Tuning a minibinder against cytidine deaminase

The target is cytidine deaminase, the enzyme that converts cytidine to uridine. The site in question lies where its N-terminal helix meets several strands and loops, forming a hydrophobic patch with a charged rim.

Target sequence: MERLVGIAKAASERAYAPYSRFPVGVALLTREGKVYEGANVENASYSLTICAERVAMGSAVGEGSRDFALLVLYTPTPHPTLPCGACRQFMAEFSPELEILVVYEGGRFETNLGSLFPQPFELDEELSRPSDREET

Starting minibinder, 89 residues: GEIYKLGKNIELEIDKNGNKRVKALDKNGNVIKVYDLNDEDQILEPLLRVVPVSKSYIELYRVIEAVRDKISEDTIQKVMKAYKDYLAQ

Backbone model:
Amino acid sequence: MERLVGIAKAASERAYAPYSRFPVGVALLTREGKVYEGANVENASYSLTICAERVAMGSAVGEGSRDFALLVLYTPTPHPTLPCGACRQFMAEFSPELEILVVYEGGRFETNLGSLFPQPFELDEELSRPSDREET
Amino acid sequence: GEIYKLGKNIELEIDKNGNKRVKALDKNGNVIKVYDLNDEDQILEPLLRVVPVSKSYIELYRVIEAVRDKISEDTIQKVMKAYKDYLAQ
């Protein structure tokens, strides 16, 4: 695990975070065994900011990989940081049960996207399939 | 030697000579199976036997990383595919 954590940590050192001063690094493992990296890229117009998770996953999708196994999220902070709601929605598009290792200076813990974001937005389903139940 | 907990049911042991073994445990912590990871020509089979005892990609990848210096990317891809197929059963 320390290799993936090291990749995420090194990625955080390349973050462009002049506004928050809050660098985030990601190592994203595909189910085929490839690793993609990401670090946040901030913009003065906050709506244009790209989080580390989306940088890594966007790169993977752009190379044709859309099946993800594990995301390592690293922050150089005493307290943990979880993916924001926008990033949870982005990742749930491809891997709604993505396993996540959250790493920070105070420790690490394991979680998954399914528990963090159990009801992602979907556009096209409930189009009147009587045999399917909508449960929540 | 050194012993690393990789999950509830999996340990990695590294002896004084750098030999690596994966141990599968029962619910009481007793070792029920040992897999030798030191033979690069035959390491795929022991790694594939870790697949059904791995509870998560995190647990599986901890084993993969422990022997990363002894395996090819092709071996990693085979193990990852086997786990994906195992989960789909």
């Amino acid at each position: 695990m320390e290799r993936l954590v090291g990749i995420a940590k090194a990625a955080s050192e390349r973050a462009y975070a002049p506004y928050s001063r809050f660098p985030v690094g990601v190592a994203l493992l595909t189910r085929e065994g490839k690793v993609y990296e990401g670090a946040n890229v901030e913009n003065a117009s906050y709506s244009l900011t790209i989080c580390a998770e989306r940088v890594a996953m966007g790169s993977a999708v752009g190379e044709g990989s859309r099946d993800f196994a594990l995301l390592v999220l690293y922050t150089p902070t005493p307290h943990p940081t979880l993916p924001c709601g926008a990033c949870r929605q982005f990742m749930a598009e491809f891997s709604p049960e993505l396993e996540i290792l959250v790493v920070y200076e105070g420790g690490r813990f394991e979680t998954n996207l399914g528990s963090l974001f159990p009801q992602p937005f979907e556009l096209d389903e409930e189009l009147s399939r009587p045999s399917d139940r909508e449960e929540t | 030697g050194e012993i690393y907990k990789l999950g509830k049911n999996i340990e990695l042991e590294i002896d004084k000579n750098g030999n690596k073994r994966v141990k599968a445990l029962d619910k009481n912590g007793n070792v029920i199976k040992v897999y030798d990871l030191n033979d690069e020509d035959q390491i795929l089979e022991p790694l594939l036997r870790v697949v059904p005892v791995s509870k998560s990609y995190i647990e599986l990848y901890r084993v993969i990383e422990a022997v990363r210096d002894k395996i090819s990317e092709d071996t990693i891809q085979k193990v990852m595919k086997a786990y994906k197929d195992y989960l789909a059963q």

The target's Met1, Leu4, Leu29, Ala69 and Leu70 make up the patch, with Arg3, Arg31, Glu32, Glu99 and Glu110 around it. The binder faces them with its second and third helices. All structures and binding outcomes here are computed predictions, and none has been measured. Each candidate is made from, and compared with, the best design so far, which I call the working design. Mutations are always in the binder.

The first candidate combines p.Ser56Tyr and p.Glu65Ser. Ser56, in a loop, only brushes target Glu99. Glu65, in helix 2, hydrogen-bonds to the target backbone from Met1 through Leu4 and lies against Met1 and Arg3. The pair is predicted to weaken binding greatly, and no reliable bound arrangement emerges. A carboxylate suits the exposed amides at the start of a helix, so the short, neutral serine is a likely culprit, though the tyrosine may contribute.

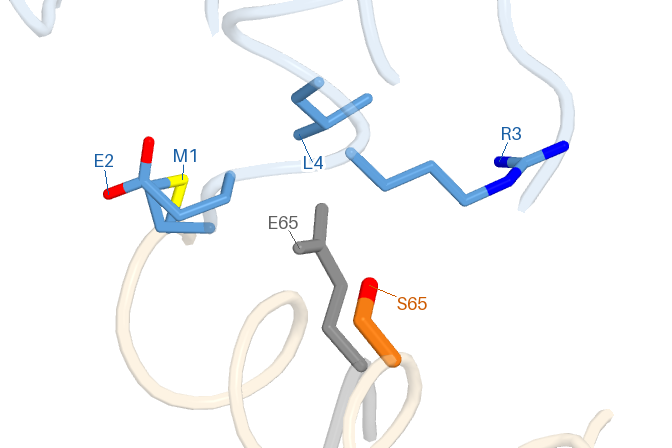
The p.Glu65Ser mutation laid onto the earlier pose, with the old side chain in gray, the new one in orange and target Met1 through Leu4 in blue. Each close-up shows one of several predicted models, with close polar atoms joined by dashes; the text goes by what most predictions agree on, which may be fewer bonds.

Next come p.Tyr57Gln and p.Glu73Arg. Tyr57, in helix 2, rests against target Arg31, Ala69 and Glu99, with a hydrogen bond to Arg31 and a backbone hydrogen bond to Glu99. Glu73, in helix 3, grazes target Gly33. Predicted binding weakens sharply, and the binder cannot be placed with confidence. Losing the well-connected tyrosine seems the likelier cause.

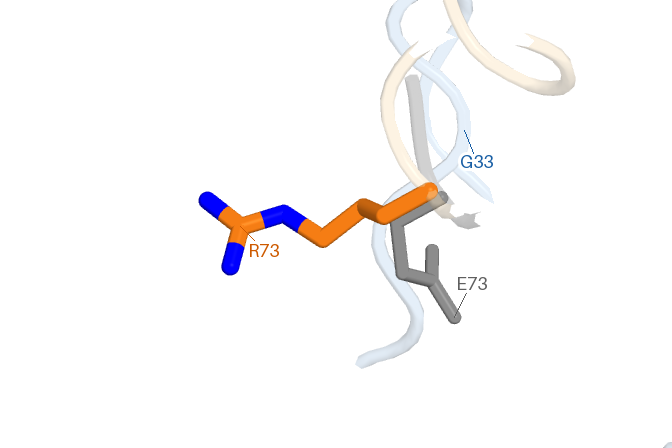
The p.Glu73Arg mutation near target Gly33, overlaid on the earlier pose.

The mutation p.Tyr57Ser changes only that tyrosine, replacing the ring beside target Arg31 and Ala69 with a small polar group. It is predicted to weaken binding severely, again without a dependable pose. A hydroxyl alone is apparently not enough, and the ring's reach and surface probably matter.

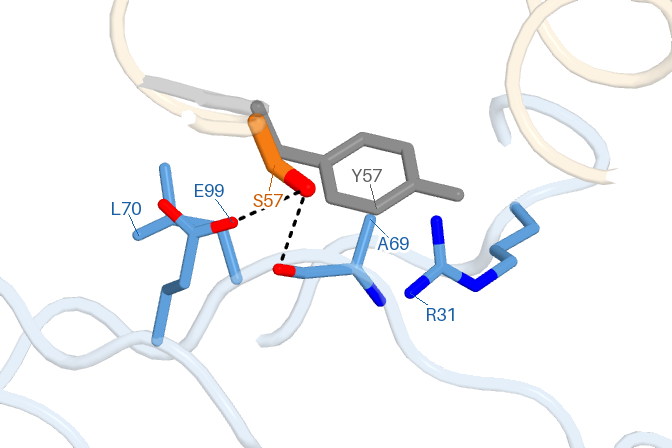
The p.Tyr57Ser mutation with target Arg31, Ala69, Leu70 and Glu99.

Farther along helix 2, p.Arg68Tyr replaces an arginine that sits against target Arg3, positive charge beside positive charge. This is predicted to strengthen binding. Tyr68 still contacts that arginine, plausibly offering it an aromatic surface without the repulsion. This candidate becomes the working design.

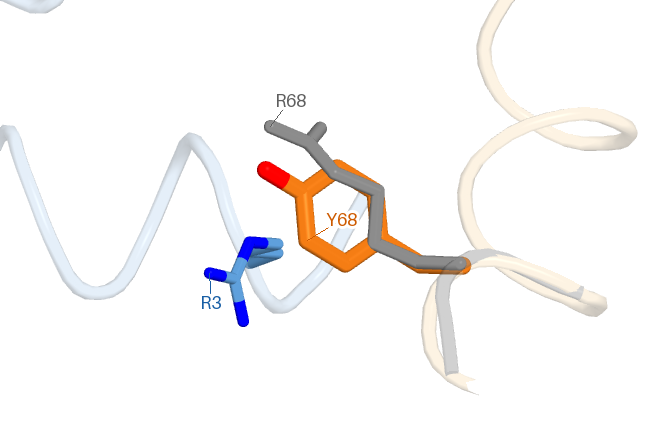
The p.Arg68Tyr mutation beside target Arg3.

Another candidate pairs p.Lys23Arg with p.Gln77Ala. Lys23, in strand 3, has no consistent target contact, and Gln77, in helix 3, just reaches target Glu32. Modelled binding strengthens, and both mutations are kept. Arg23 still has no steady partner, Ala77 remains marginal, and binder Met80 loses a contact with target Gly33, so the contacts do not explain the gain. Alanine's preference for helices might help, but neither mutation is tested alone.

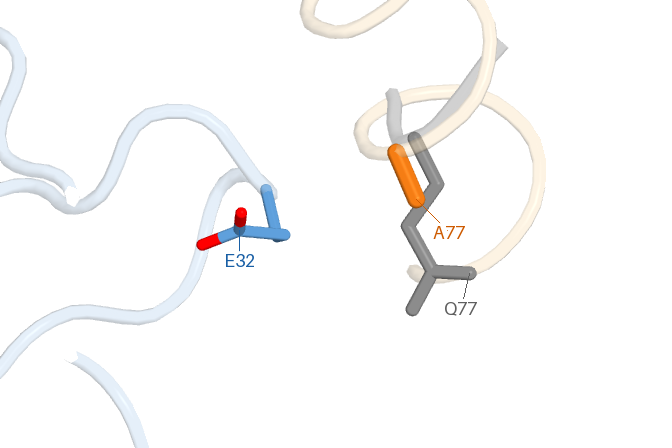
The p.Gln77Ala mutation beside target Glu32.

With p.Tyr68His, a smaller, more polar ring replaces the tyrosine lying against target Arg3. The prediction is that binding weakens greatly. His68 keeps the contact and even adds a hydrogen bond to Arg3, while binder Tyr57 gains target Leu70 and binder Met80 loses target Glu32. These shifts hardly account for so large a drop, and they show that an extra hydrogen bond need not improve a design.

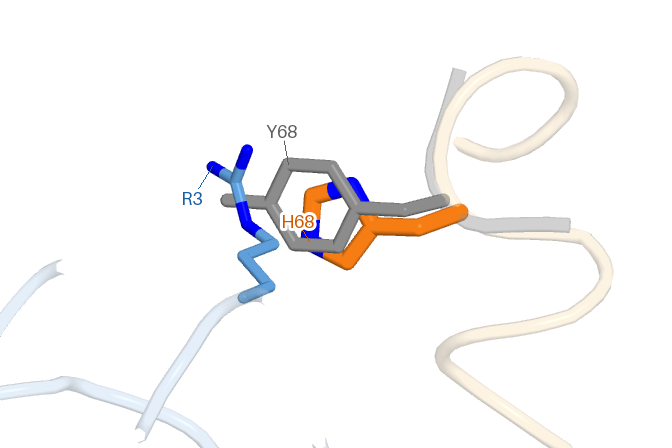
The p.Tyr68His mutation beside target Arg3.

Now take p.Ile58Met with p.Lys84Thr. Ile58, in helix 2, touches target Met1, Leu70 and Glu110 and has a backbone hydrogen bond to Glu99. Lys84, in helix 3, lies against target Arg31 and forms a salt bridge with Asp67. Together they are predicted to strengthen binding, and both enter the working design. Met58 retains the old contacts and adds target Leu101, while Thr84 gives up the salt bridge and scarcely meets Arg31. Flexible methionine may fill the patch better, or removing a positive charge near Arg31 may help, but the credit cannot be divided.

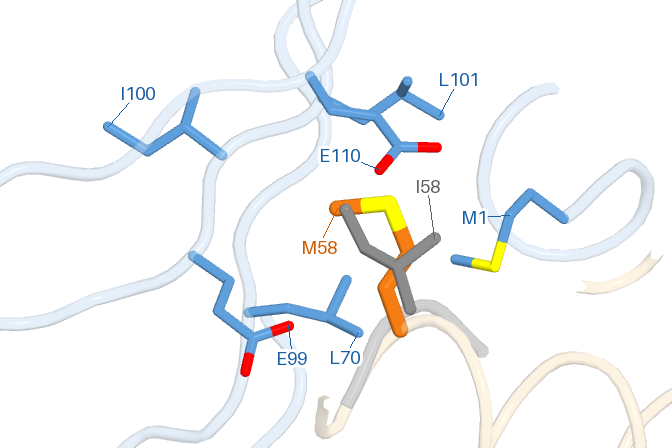
The p.Ile58Met mutation among target Met1, Leu70, Glu99, Leu101 and Glu110.

The following candidate carries p.Met58Tyr and p.Ala77Asp. Met58 nestles among target Met1, Leu70, Leu101 and Glu110, and Ala77 skims target Glu32. Binding is expected to weaken drastically, and the complex has no trustworthy geometry. A rigid ring may fit poorly where methionine can bend, while aspartate is a poor helix former and brings negative charge near Glu32.

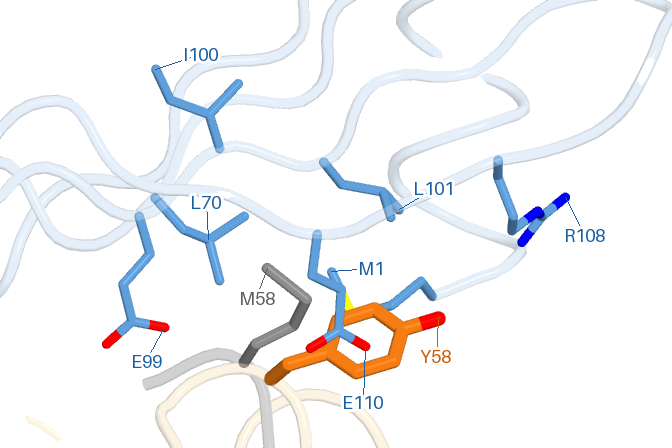
The p.Met58Tyr mutation overlaid on the earlier pose, with target Met1, Leu70, Leu101 and Glu110.

On its own, p.Thr84Ile puts a larger, hydrophobic side chain where threonine only grazes target Arg31. Computed binding weakens by a wide margin. Ile84 actually makes fuller contact with Arg31, so the contacts give no clear explanation. Perhaps a greasy group is poorly suited to this charged edge.

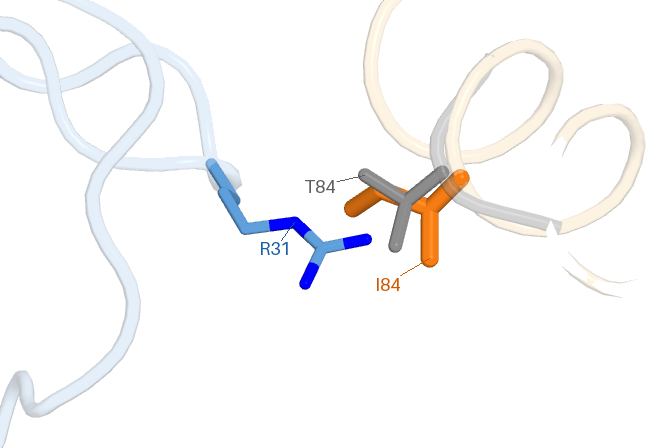
The p.Thr84Ile mutation beside target Arg31.

The pair p.Tyr57Val and p.Thr84Glu alters both the tyrosine that hydrogen-bonds to target Arg31 and the threonine at its fringe. It is predicted to weaken binding substantially. Val57 keeps target Ala69 and Glu99, including the backbone bond, but loses Arg31, as does binder Met80. Glu84 touches Arg31 but sits near the like-charged target Asp67. Binder Met58 picks up target Glu99 and Ile100, which seemingly cannot offset the lost ring and the possible repulsion.

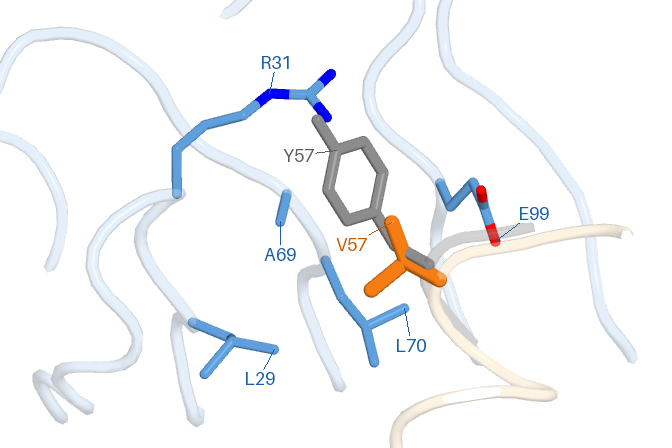
The p.Tyr57Val mutation with target Leu29, Arg31, Ala69, Leu70 and Glu99.

In helix 2, p.Arg62Leu replaces an arginine that leans on target Met1 and forms a salt bridge with Glu110. Predicted binding weakens. Leu62 preserves the Met1 contact but cannot pair with the glutamate, which suggests that the charge is useful here.

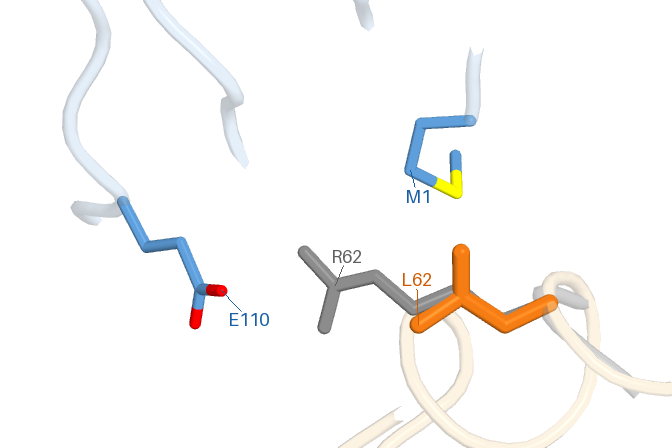
The p.Arg62Leu mutation with target Met1 and Glu110.

Consider p.Tyr57Phe alongside p.Ile76Gly. The first removes the hydroxyl from the ring beside target Arg31, and the second removes a helix 3 side chain in faint contact with target Gly33. They are predicted to weaken binding heavily, leaving the binder's placement uncertain. The hydrogen bond to Arg31 may matter, but glycine could also destabilize the helix, so this is no clean test of the hydroxyl.

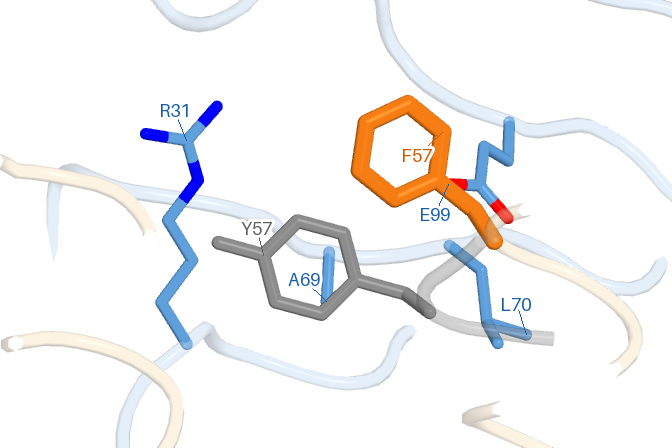
The p.Tyr57Phe mutation overlaid on the earlier pose, with target Arg31, Ala69, Leu70 and Glu99.

A different candidate joins p.Tyr61Phe to p.Ala77Leu. Tyr61, in helix 2, covers target Leu4 and Leu29, while Ala77 lies at the margin by target Glu32. Modelled binding weakens greatly. Both new residues keep those same contacts, so the cause is not evident. Either the missing hydroxyl or the added hydrophobic bulk near a glutamate could be responsible.

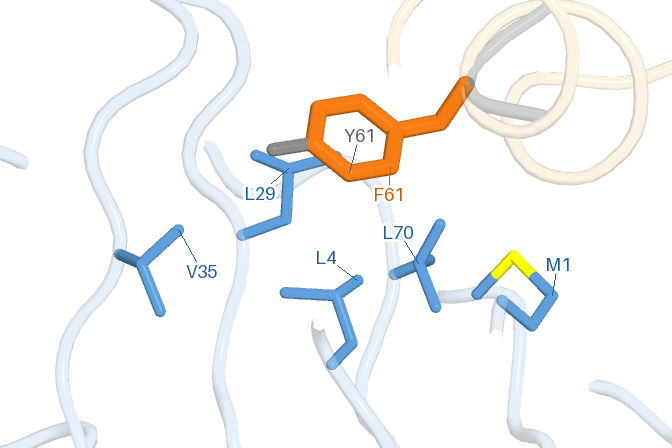
The p.Tyr61Phe mutation among target Met1, Leu4, Leu29, Val35 and Leu70.

The mutations p.Ser56Gln and p.Glu65Gln revisit the loop serine near target Glu99 and the glutamate that caps the target's N-terminal helix. The expected effect is to weaken binding sharply, with no convincing pose. Glutamine has about the same reach as glutamate, so the result points toward a need for negative charge, although position 56 again changes alongside it.

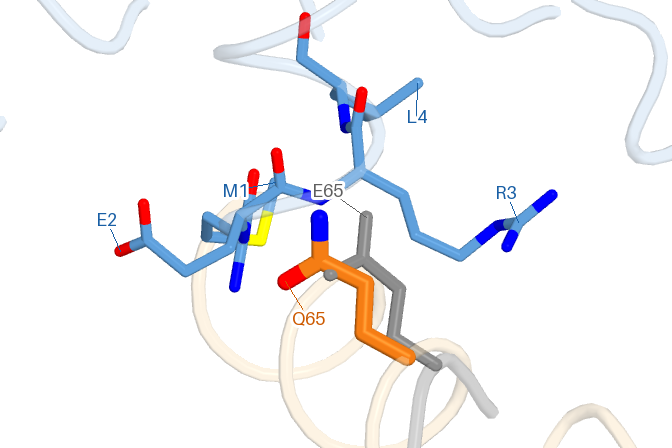
The p.Glu65Gln mutation overlaid on the earlier pose, with target Met1 through Leu4.

In the next candidate, p.Tyr61Arg replaces the ring over target Leu4 and Leu29, and p.Met80Ile replaces a helix 3 methionine lying along target Leu29, Arg31 and Glu32. Binding is predicted to weaken severely, and the bound arrangement is unresolved. Arginine would bring a charge onto the leucines, while branched isoleucine may lack methionine's reach.

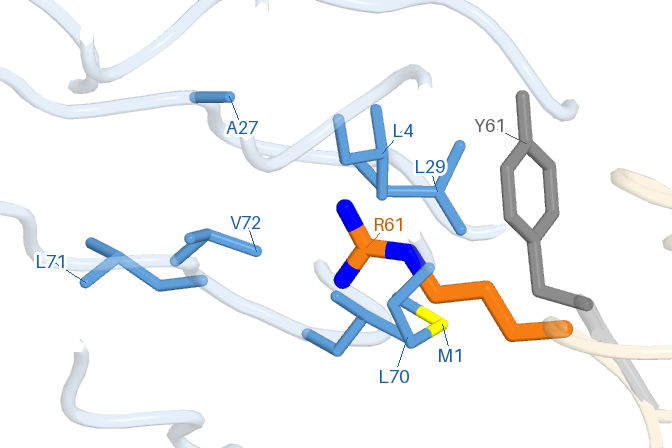
The p.Tyr61Arg mutation overlaid on the earlier pose, with target Met1, Leu4, Leu29 and Leu70.

Here p.Met58Tyr is paired with p.Lys81His. Met58 contacts target Met1, Leu70, Leu101 and Glu110, and Lys81, in helix 3, lightly touches target Arg31. Computed binding weakens a great deal. His81 settles against target Glu32, but Tyr58 loses Leu70, and binder Arg62 loses its salt bridge to Glu110. Both candidates containing Tyr58 fare badly, suggesting that the ring fits this spot poorly, though neither isolates it.

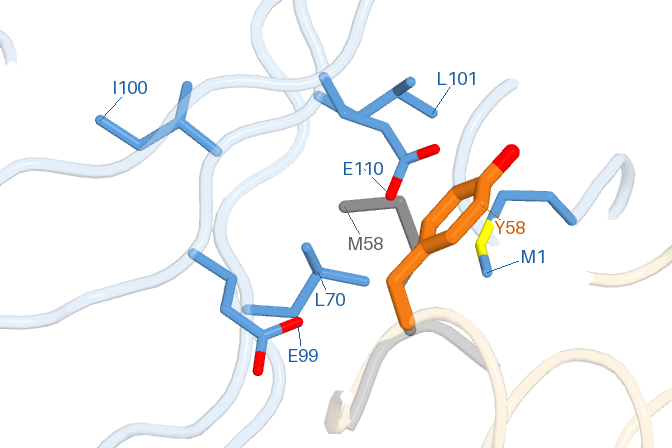
The p.Met58Tyr mutation among target Met1, Leu70, Glu99, Leu101 and Glu110.

Combining p.Met58Ala with p.Glu65Pro changes the side chain reaching target Leu70 and Leu101 and the one bonded to the target's N-terminal backbone. This is predicted to weaken binding greatly, and no reliable complex results. Alanine probably leaves the patch underfilled, while proline removes the carboxylate and may distort helix 2.

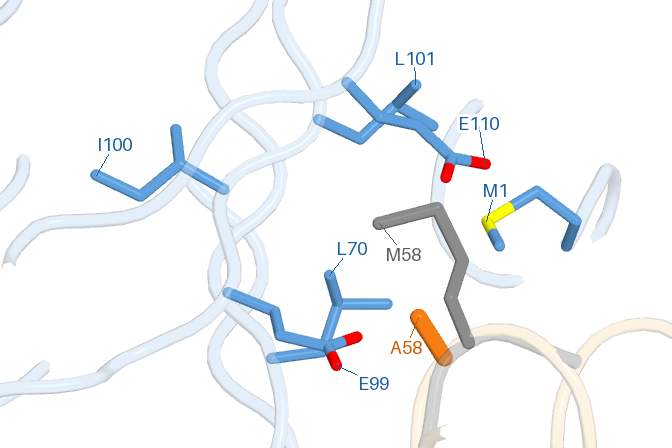
The p.Met58Ala mutation among target Met1, Leu70, Glu99, Leu101 and Glu110.

On helix 3, p.Met80Arg and p.Lys81Arg replace the methionine against target Leu29, Arg31 and Glu32 and the lysine that brushes Arg31. Predicted binding weakens steeply, without a well-defined pose. Since position 81 keeps its charge, the likelier problem is the new positive charge at 80, next to a target leucine and arginine.

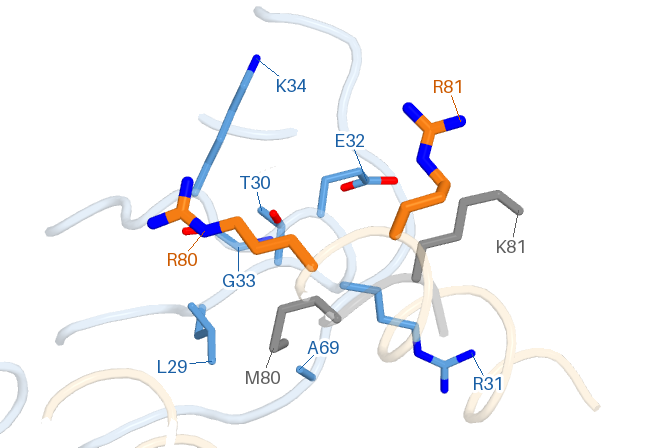
The p.Met80Arg and p.Lys81Arg mutations overlaid on the earlier pose, with target Leu29 through Lys34 and Ala69.

The best design overall carries p.Lys23Arg, p.Ile58Met, p.Arg68Tyr, p.Gln77Ala and p.Lys84Thr. Together these are predicted to strengthen binding greatly over the start, and the interface is modelled with confidence.

Final sequence: GEIYKLGKNIELEIDKNGNKRVRALDKNGNVIKVYDLNDEDQILEPLLRVVPVSKSYMELYRVIEAVYDKISEDTIAKVMKAYTDYLAQ

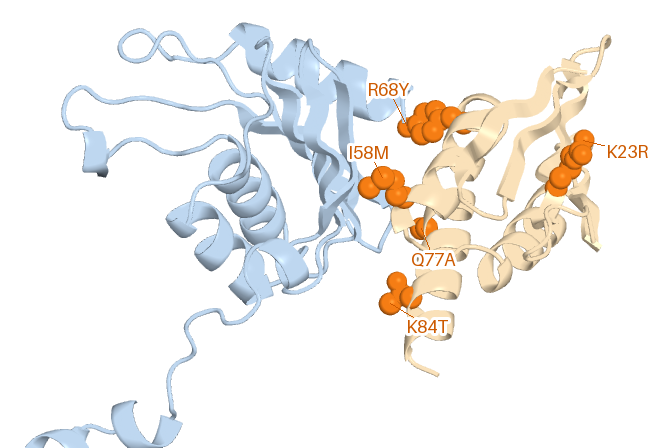
The whole final complex, with the target in pale blue, the binder in pale orange and side chains that differ from the start as orange spheres.

For this target, the predictions favor a binder whose helix 2 carries most of the interface. They prefer tyrosine at 57 to reach target Arg31, a flexible hydrophobic residue such as methionine at 58 for target Leu70 and Leu101, and tyrosine at 61 over target Leu4 and Leu29. Around that core, they favor a positive Arg62 opposite target Glu110, an acidic Glu65 at the target's N-terminal backbone, and tyrosine over arginine or histidine at 68 beside target Arg3. On helix 3, the preferred combination is Met80 against target Leu29, with small residues at 77 and 84. The preferences at 57, 62 and 68, and for threonine over isoleucine at 84, rest on single mutations, while the others are inferred from pairs. The predictions argue against shrinking the central side chains, forcing a ring into position 58, putting charges on the hydrophobic patch or beside like charges, and placing glycine or proline in the contacting helices.